The starting design is a helical minibinder of 77 residues, set against a tail protein known from metagenomes.

Target: MANRMLRWYIEGQIGRPKTEVAGTHTLDVDYIPVRVAMTARIASKGDDSTIVDITADNVSIFSDRPALDSQNVKVWTTIPGNVIRKDSVMRLDIVQVANLTYCRDLTIELELSEA

Starting design: DIYYEIAKAVLGMLSDEEADRAMRLVNRGRREEDDDEAGEYLEELTAKHMPGLSEDDVFIVAMFALYILRKRAEAAQ

Computed backbone of the complex, before any changes:
């Protein structure tokens, strides 16, 4: 049995906050979010992290938005298990960028289980 | 950091016209909160003045150059 994986890939410099990056995913059934990971091909530098948000129909699925720091270590972080309804539109936003040098080629992976 | 030192060298190699354009793009990016155009131009300049760098090294050097120019622009305010 395998959970569903949603993936967003943003090619290039992650150099500005922006809503709705890399397209959307529409859910075919009800899901419960499980965990999220971020990684970049080229790490950022500086004290500020690259921070993203994922929304289901404009409502964030996170209690704490995931962040990728300059160490660029891929870490799976668990997410509150609130049901996300069928036909929800899942959108990725960049809400903060790094402060010294920007990261490049960012991948976000969201693991979901059927509700 | 070696990439930072390379970025300083690239900025020192710029013609007056290149330096002026780079700073204009940096200032535009500061106003619009969008460094994409400045970053792309600095990648172009880095590749031009440091031929032989890999594409990834060009990007990293360009991002340090962008940071340096942003700091210069802030200091001039």
């Amino acid at each position: 049995m395998a959970n569903r994986m949603l993936r967003w890939y943003i090619e290039g410099q992650i150099g500005r906050p922006k809503t709705e990056v890399a397209g959307t995913h529409t859910l075919d059934v009800d899901y419960i979010p499980v965990r999220v990971a971020m990684t970049a091909r080229i790490a950022s530098k500086g004290d500020d992290s690259t921070i993203v948000d994922i929304t289901a129909d404009n409502v964030s699925i996170f209690s704490d938005r995931p962040a990728l720091d300059s160490q660029n270590v891929k870490v799976w972080t668990t997410i509150p298990g609130n049901v996300i309804r069928k036909d929800s539109v899942m959108r990725l936003d960049i809400v903060q960028v790094a402060n010294l040098t920007y990261c490049r080629d960012l991948t976000i992976e969201l693991e979901l289980s059927e509700a | 950091d070696i990439y930072y030192e390379i970025a300083k060298a690239v900025l020192g190699m710029l013609s007056d016209e290149e330096a002026d354009r780079a700073m204009r793009l940096v200032n535009r990016g500061r106003r619009e909160e969008d460094d994409d155009e400045a970053g792309e131009y600095l990648e172009e300049l880095t590749a031009k003045h440091m031929p032989g760098l890999s594409e990834d090294d060009v990007f990293i050097v360009a991002m340090f150059a962008l940071y340096i120019l942003r700091k210069r622009a802030e200091a001039a305010q």

The structures and outcomes described here are all computed, and none has been measured.

The binder's fourth helix supplies most of the contacts. Its Phe59 lies against the target's Gln13, Ile42 and Arg104, and its Ile60 against Ile42. Its Met63, Phe64, Leu66 and Tyr67 cover the target loop from Leu100 to Tyr102. Around this patch, the binder's Asp34 and Asp36 form salt bridges with Arg16, Glu43 with Arg104, and Asp56 with Arg41. Each step is compared with the baseline, the best design so far.

The first step, F59D+Y67S+R70F, ranks lower. The variant has no reliable placement on the target, so its contacts cannot be read. It trades the rings that cover the target's Ile42 and Leu100 for small polar groups, a plausible cost, though the three substitutions cannot be separated.

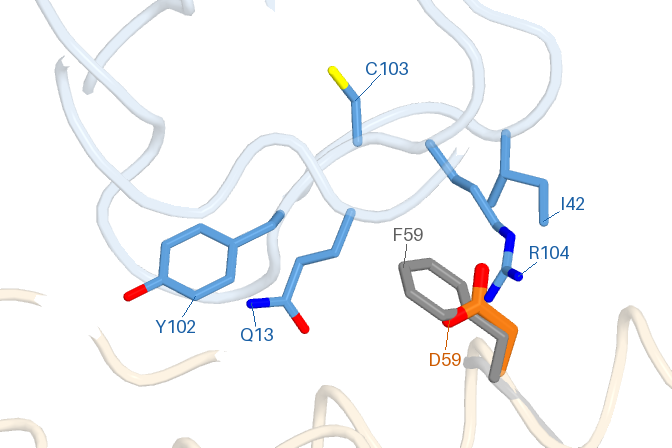
F59D, overlaid on the earlier pose near the target's Gln13, Ile42 and Arg104, with the old side chain gray, the new one orange and target residues blue. Throughout, dashed lines are the polar contacts of just the one model drawn; only those that persist from model to model count as bonds in the text.

With F59L+Y67L, the modelled interaction gets weaker, and the pose is again uncertain. Leucine keeps both positions hydrophobic but is shorter than the rings and lacks their flat faces. Greasiness alone may be insufficient at one or both sites.

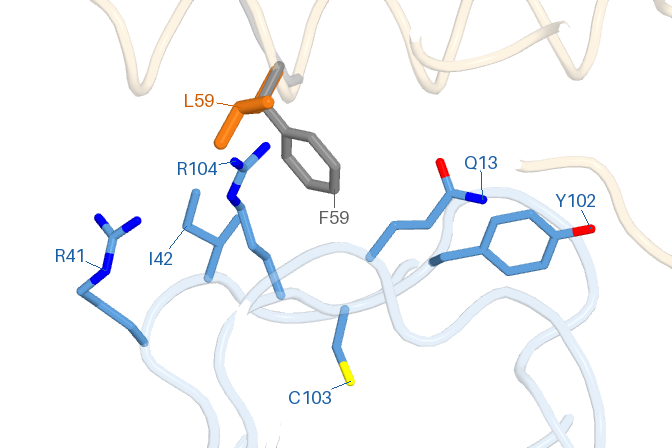
F59L, overlaid on the earlier pose beside the target's Gln13, Ile42 and Arg104.

D20E ranks higher and becomes the baseline. Neither side chain keeps contact with the target from this position in the binder's second helix. Glutamate generally suits helices better than aspartate, so the benefit may come through the fold.

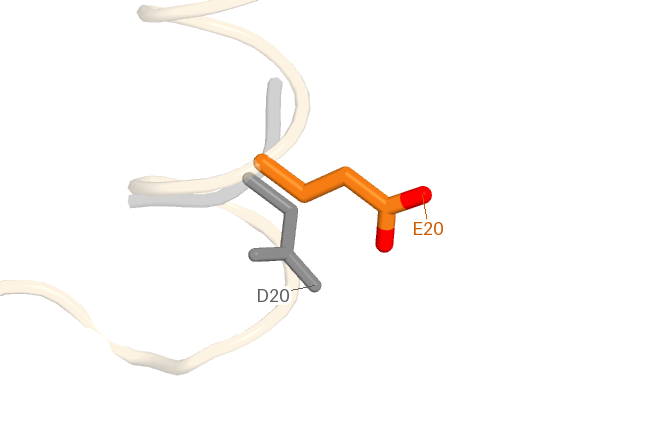
D20E, with no target residue near enough to draw.

For D35S+D56E+Y67L, predicted binding is far weaker, and no dependable pose emerges. In the baseline, the binder's Asp35 hydrogen-bonds to the target's Gln13 and Tyr102, Asp56 pairs with Arg41, and Tyr67 covers Leu100. Disturbing any of these could contribute.

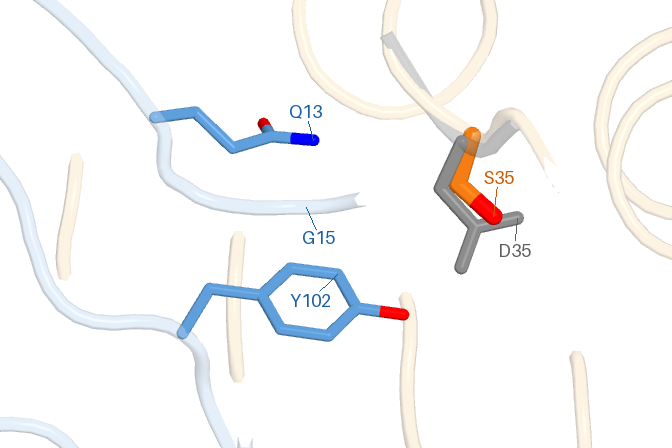
D35S, overlaid on the earlier pose near the target's Gln13, Gly15 and Tyr102.

T46I+I60E ranks far lower and leaves the binder's placement unresolved. The binder's Thr46 has no lasting target contact, while Ile60 rests on the target's Ile42. The pair changes both a noncontact position and a hydrophobic contact, and this step cannot say which matters.

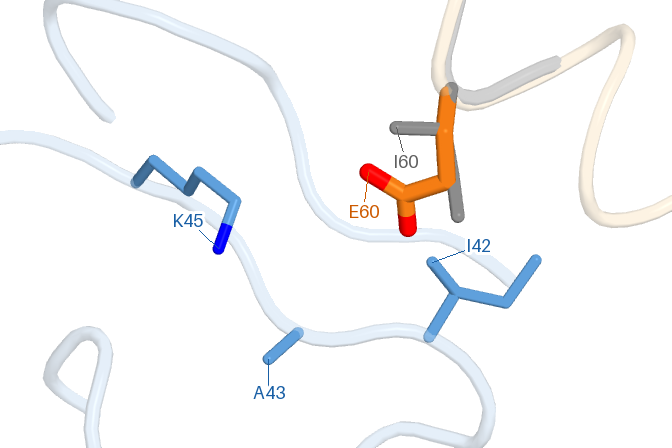
I60E, overlaid on the earlier pose beside the target's Ile42, Ala43 and Lys45.

The predicted effect of G29A is negative. This second-helix position stays off the target in both forms. A hydrogen bond appears between the binder's Arg70 and the target's Tyr102, so the contacts do not explain the decline.

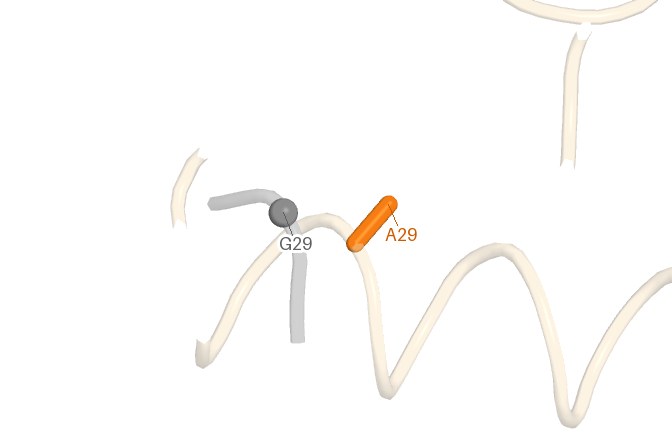
G29A, with no target residue within drawing range.

E40D+I60E ranks about level, and the baseline stays. The binder's residue 40 makes no regular contact before or after. Glu60 still leans on the target's Ile42 and adds a salt bridge to Lys45, which may offset the lost hydrophobic bulk. Glutamate can therefore be accommodated here, suggesting that T46I contributed to the earlier drop.

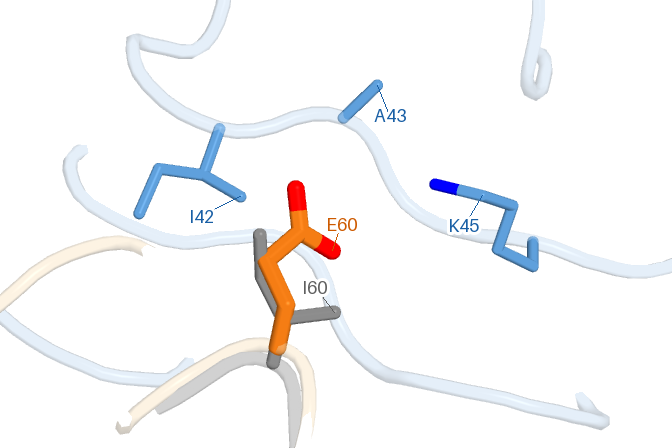
I60E beside the target's Ile42, Ala43 and Lys45.

With D1M, the modelled interaction gets much weaker and the pose becomes unreliable. The binder's Asp1 only grazes the target's Lys45. Losing a negative charge near that lysine could matter, but so faint a contact hardly accounts for the size of the change.

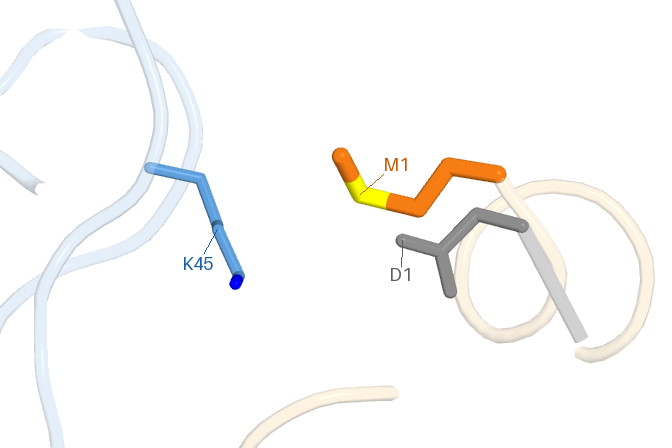
D1M near the target's Lys45.

E33G+G39S makes predicted binding far stronger, and both substitutions are carried forward. The binder's loop residue 33 merely brushes the target's Arg16 either way. In the third helix, Gly39 scarcely reaches the target's Gln13, whereas Ser39 hydrogen-bonds to it. Meanwhile, the binder's Asp35 loses its backbone bond to Gln13 and its packing on Tyr102, and Met63 slips off Gln13. A small hydroxyl meeting the glutamine is an attractive explanation, although added loop flexibility from Gly33 may share the credit.

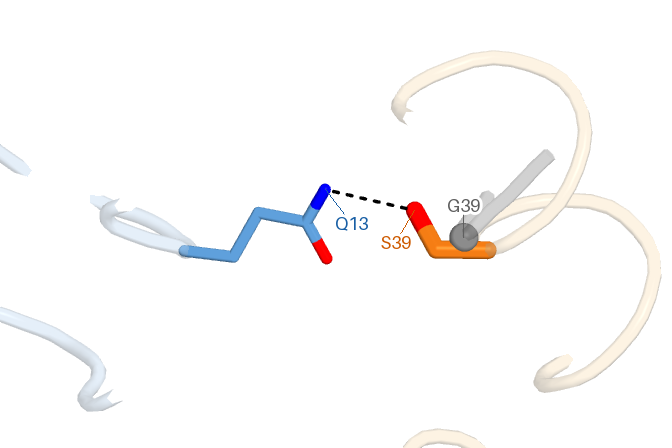
G39S next to the target's Gln13.

L25I ranks lower. Neither residue engages the target, and the binder's Asp35 even regains its packing against the target's Tyr102. Isoleucine branches closer to the backbone than leucine and may fit the second helix less well.

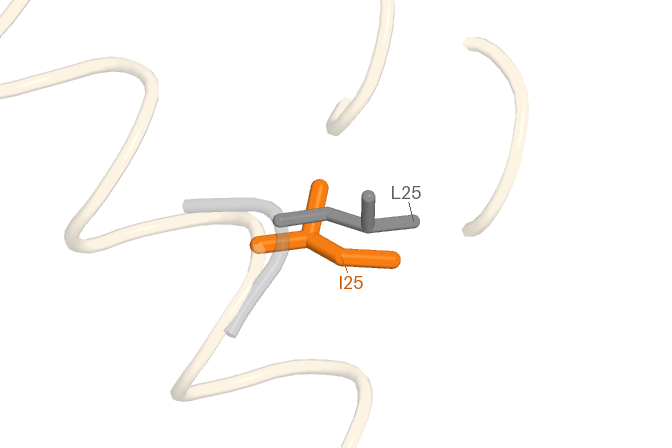
L25I, with no target residue close enough to show.

The predicted effect of I60K+M63L is strongly negative, with no trustworthy pose. Lysine brings positive charge to a site near the target's Lys45, where glutamate found a partner. Branched leucine may also fail to follow the target's Thr101 and Tyr102 as flexible Met63 does. Either could be responsible.

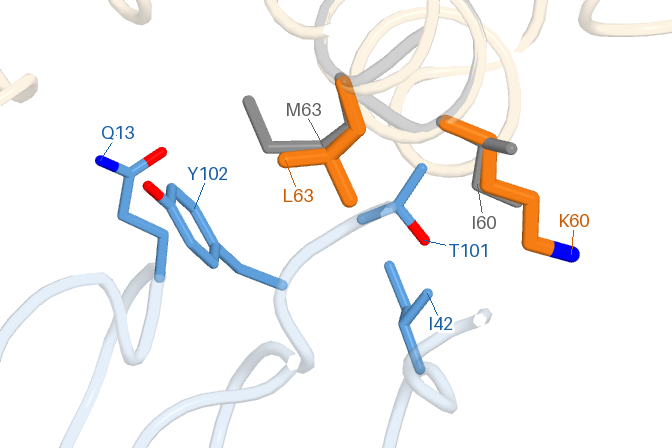
M63L and I60K, overlaid on the earlier pose near the target's Gln13, Ile42, Thr101 and Tyr102.

V26F+R28K+I60E ranks far lower, and the binder's position is again in doubt. Its Val26 and Arg28 have no persistent target contacts. Since Glu60 was tolerated in an earlier combination, suspicion falls on the second helix, where a bulky phenylalanine could disturb the fold.

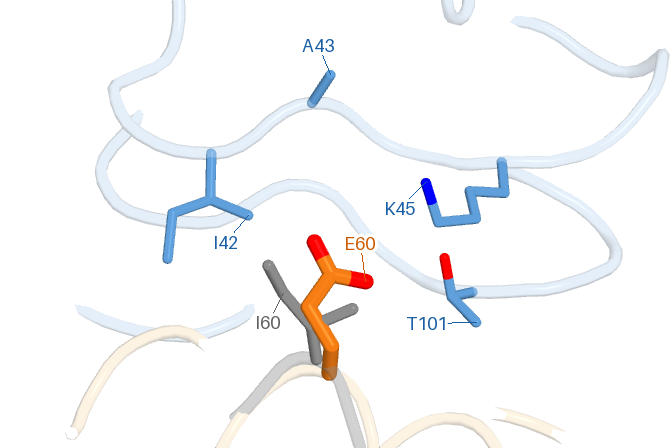
I60E among the target's Ile42, Ala43, Lys45 and Thr101.

With R31E+M50Y+F59Y, the modelled interaction gets stronger, and all three join the baseline. The binder's residues 31 and 50 remain clear of the target. Tyr59 keeps the ring's packing against the target's Gln13, Ile42 and Arg104, and adds hydrogen bonding to the backbone of Tyr102 and Cys103. The binder's Met63 also returns to Gln13. Tyrosine seems suited to a site that offers both packing surface and available backbone groups, though its contribution is not isolated.

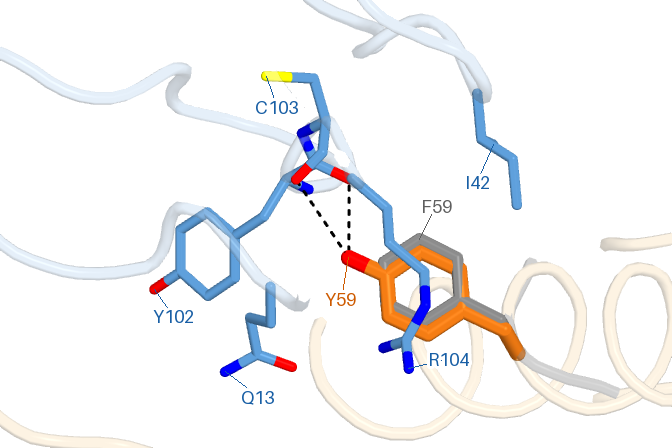
F59Y among the target's Gln13, Ile42, Tyr102, Cys103 and Arg104.

D56V weakens predicted binding. Valine still contacts the target's Ile42 but cannot form the salt bridge to Arg41. The binder's Glu55 takes over that pairing, apparently without making up for the loss of the aspartate.

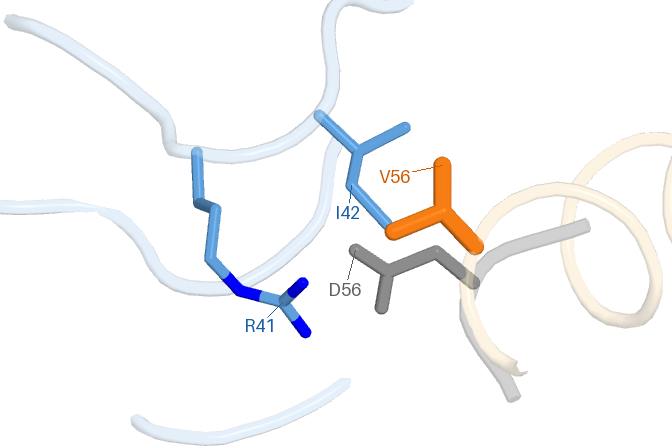
D56V beside the target's Arg41 and Ile42.

D35Y leaves the ranking essentially unchanged and is not kept. The binder's Asp35 hydrogen-bonds to and rests against the target's Tyr102, whereas Tyr35 only skims it and Gln13. A new bond from the binder's Arg70 to the backbone of the target's Asn99 may compensate, or Asp35 may simply contribute little.

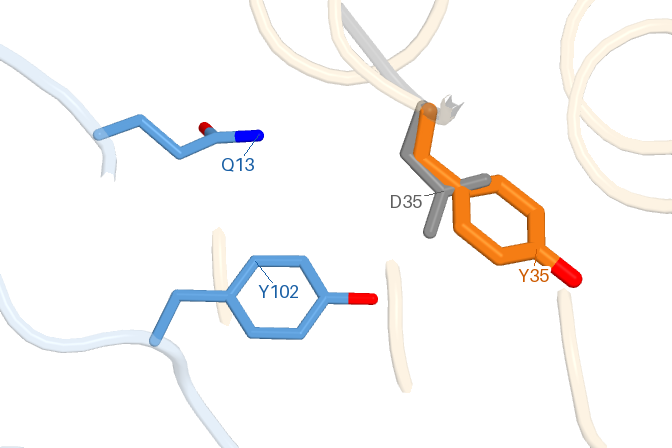
D35Y near the target's Gln13 and Tyr102.

For D1Y, the predicted effect is negative. Neither residue holds a target contact, and the binder's Arg70 gains a hydrogen bond to the backbone of the target's Leu100. The contacts leave the result unexplained, but both replacements tried for Asp1 rank lower.

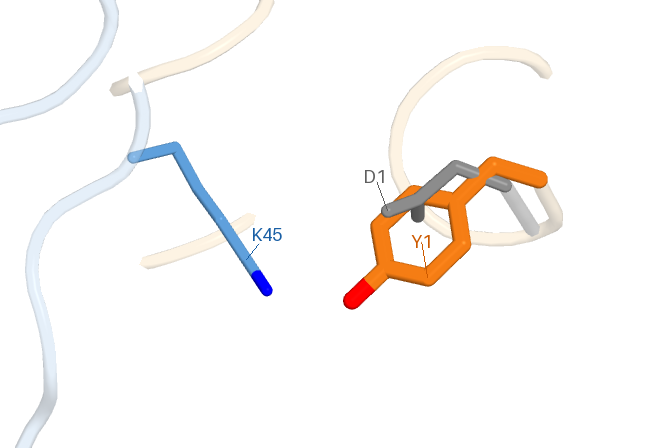
D1Y with the target's Lys45.

The best design carries D20E+R31E+E33G+G39S+M50Y+F59Y. It ranks far higher than the start, and its interface is predicted with confidence.

Final design: DIYYEIAKAVLGMLSDEEAERAMRLVNRGREEGDDDEASEYLEELTAKHYPGLSEDDVYIVAMFALYILRKRAEAAQ

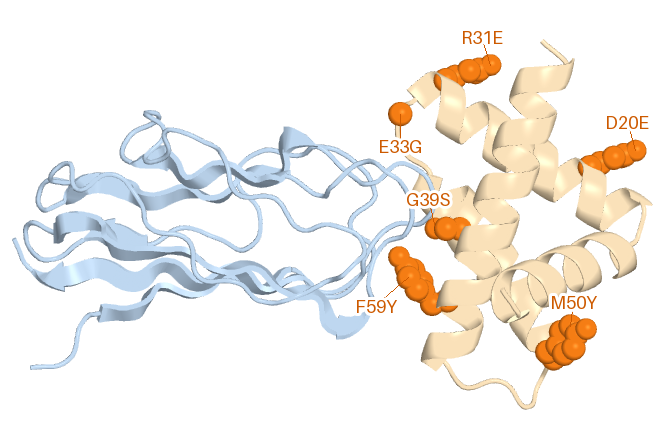
The final complex, with the target pale blue, the binder pale orange and side chains that differ from the start as orange spheres.

The predictions favor a binder that lays a hydrophobic helix face across the target's Ile42 and its loop from Leu100 to Tyr102. At binder position 59 they favor an aromatic ring, with tyrosine also reaching the target's backbone. Ile60, Met63, Phe64 and Tyr67 complete this face, although Phe64 was never varied and position 60 can accept a glutamate that pairs with the target's Lys45.

At the rim, the favored side chains are acidic or small and polar: the binder's Asp56 for the target's Arg41, Asp34 for Arg16, and Ser39 with Asp36 for Gln13. Position 35 appears more forgiving.

The predictions argue against removing the charge at binder position 56 or replacing Asp1. They also disfavor combinations that shrink the rings at 59 and 67, or that pair lysine at 60 with leucine at 63. Even modest substitutions away from the interface, such as L25I and G29A, can weaken predicted binding, so the helices that support the contacts deserve the same care as the contacts themselves.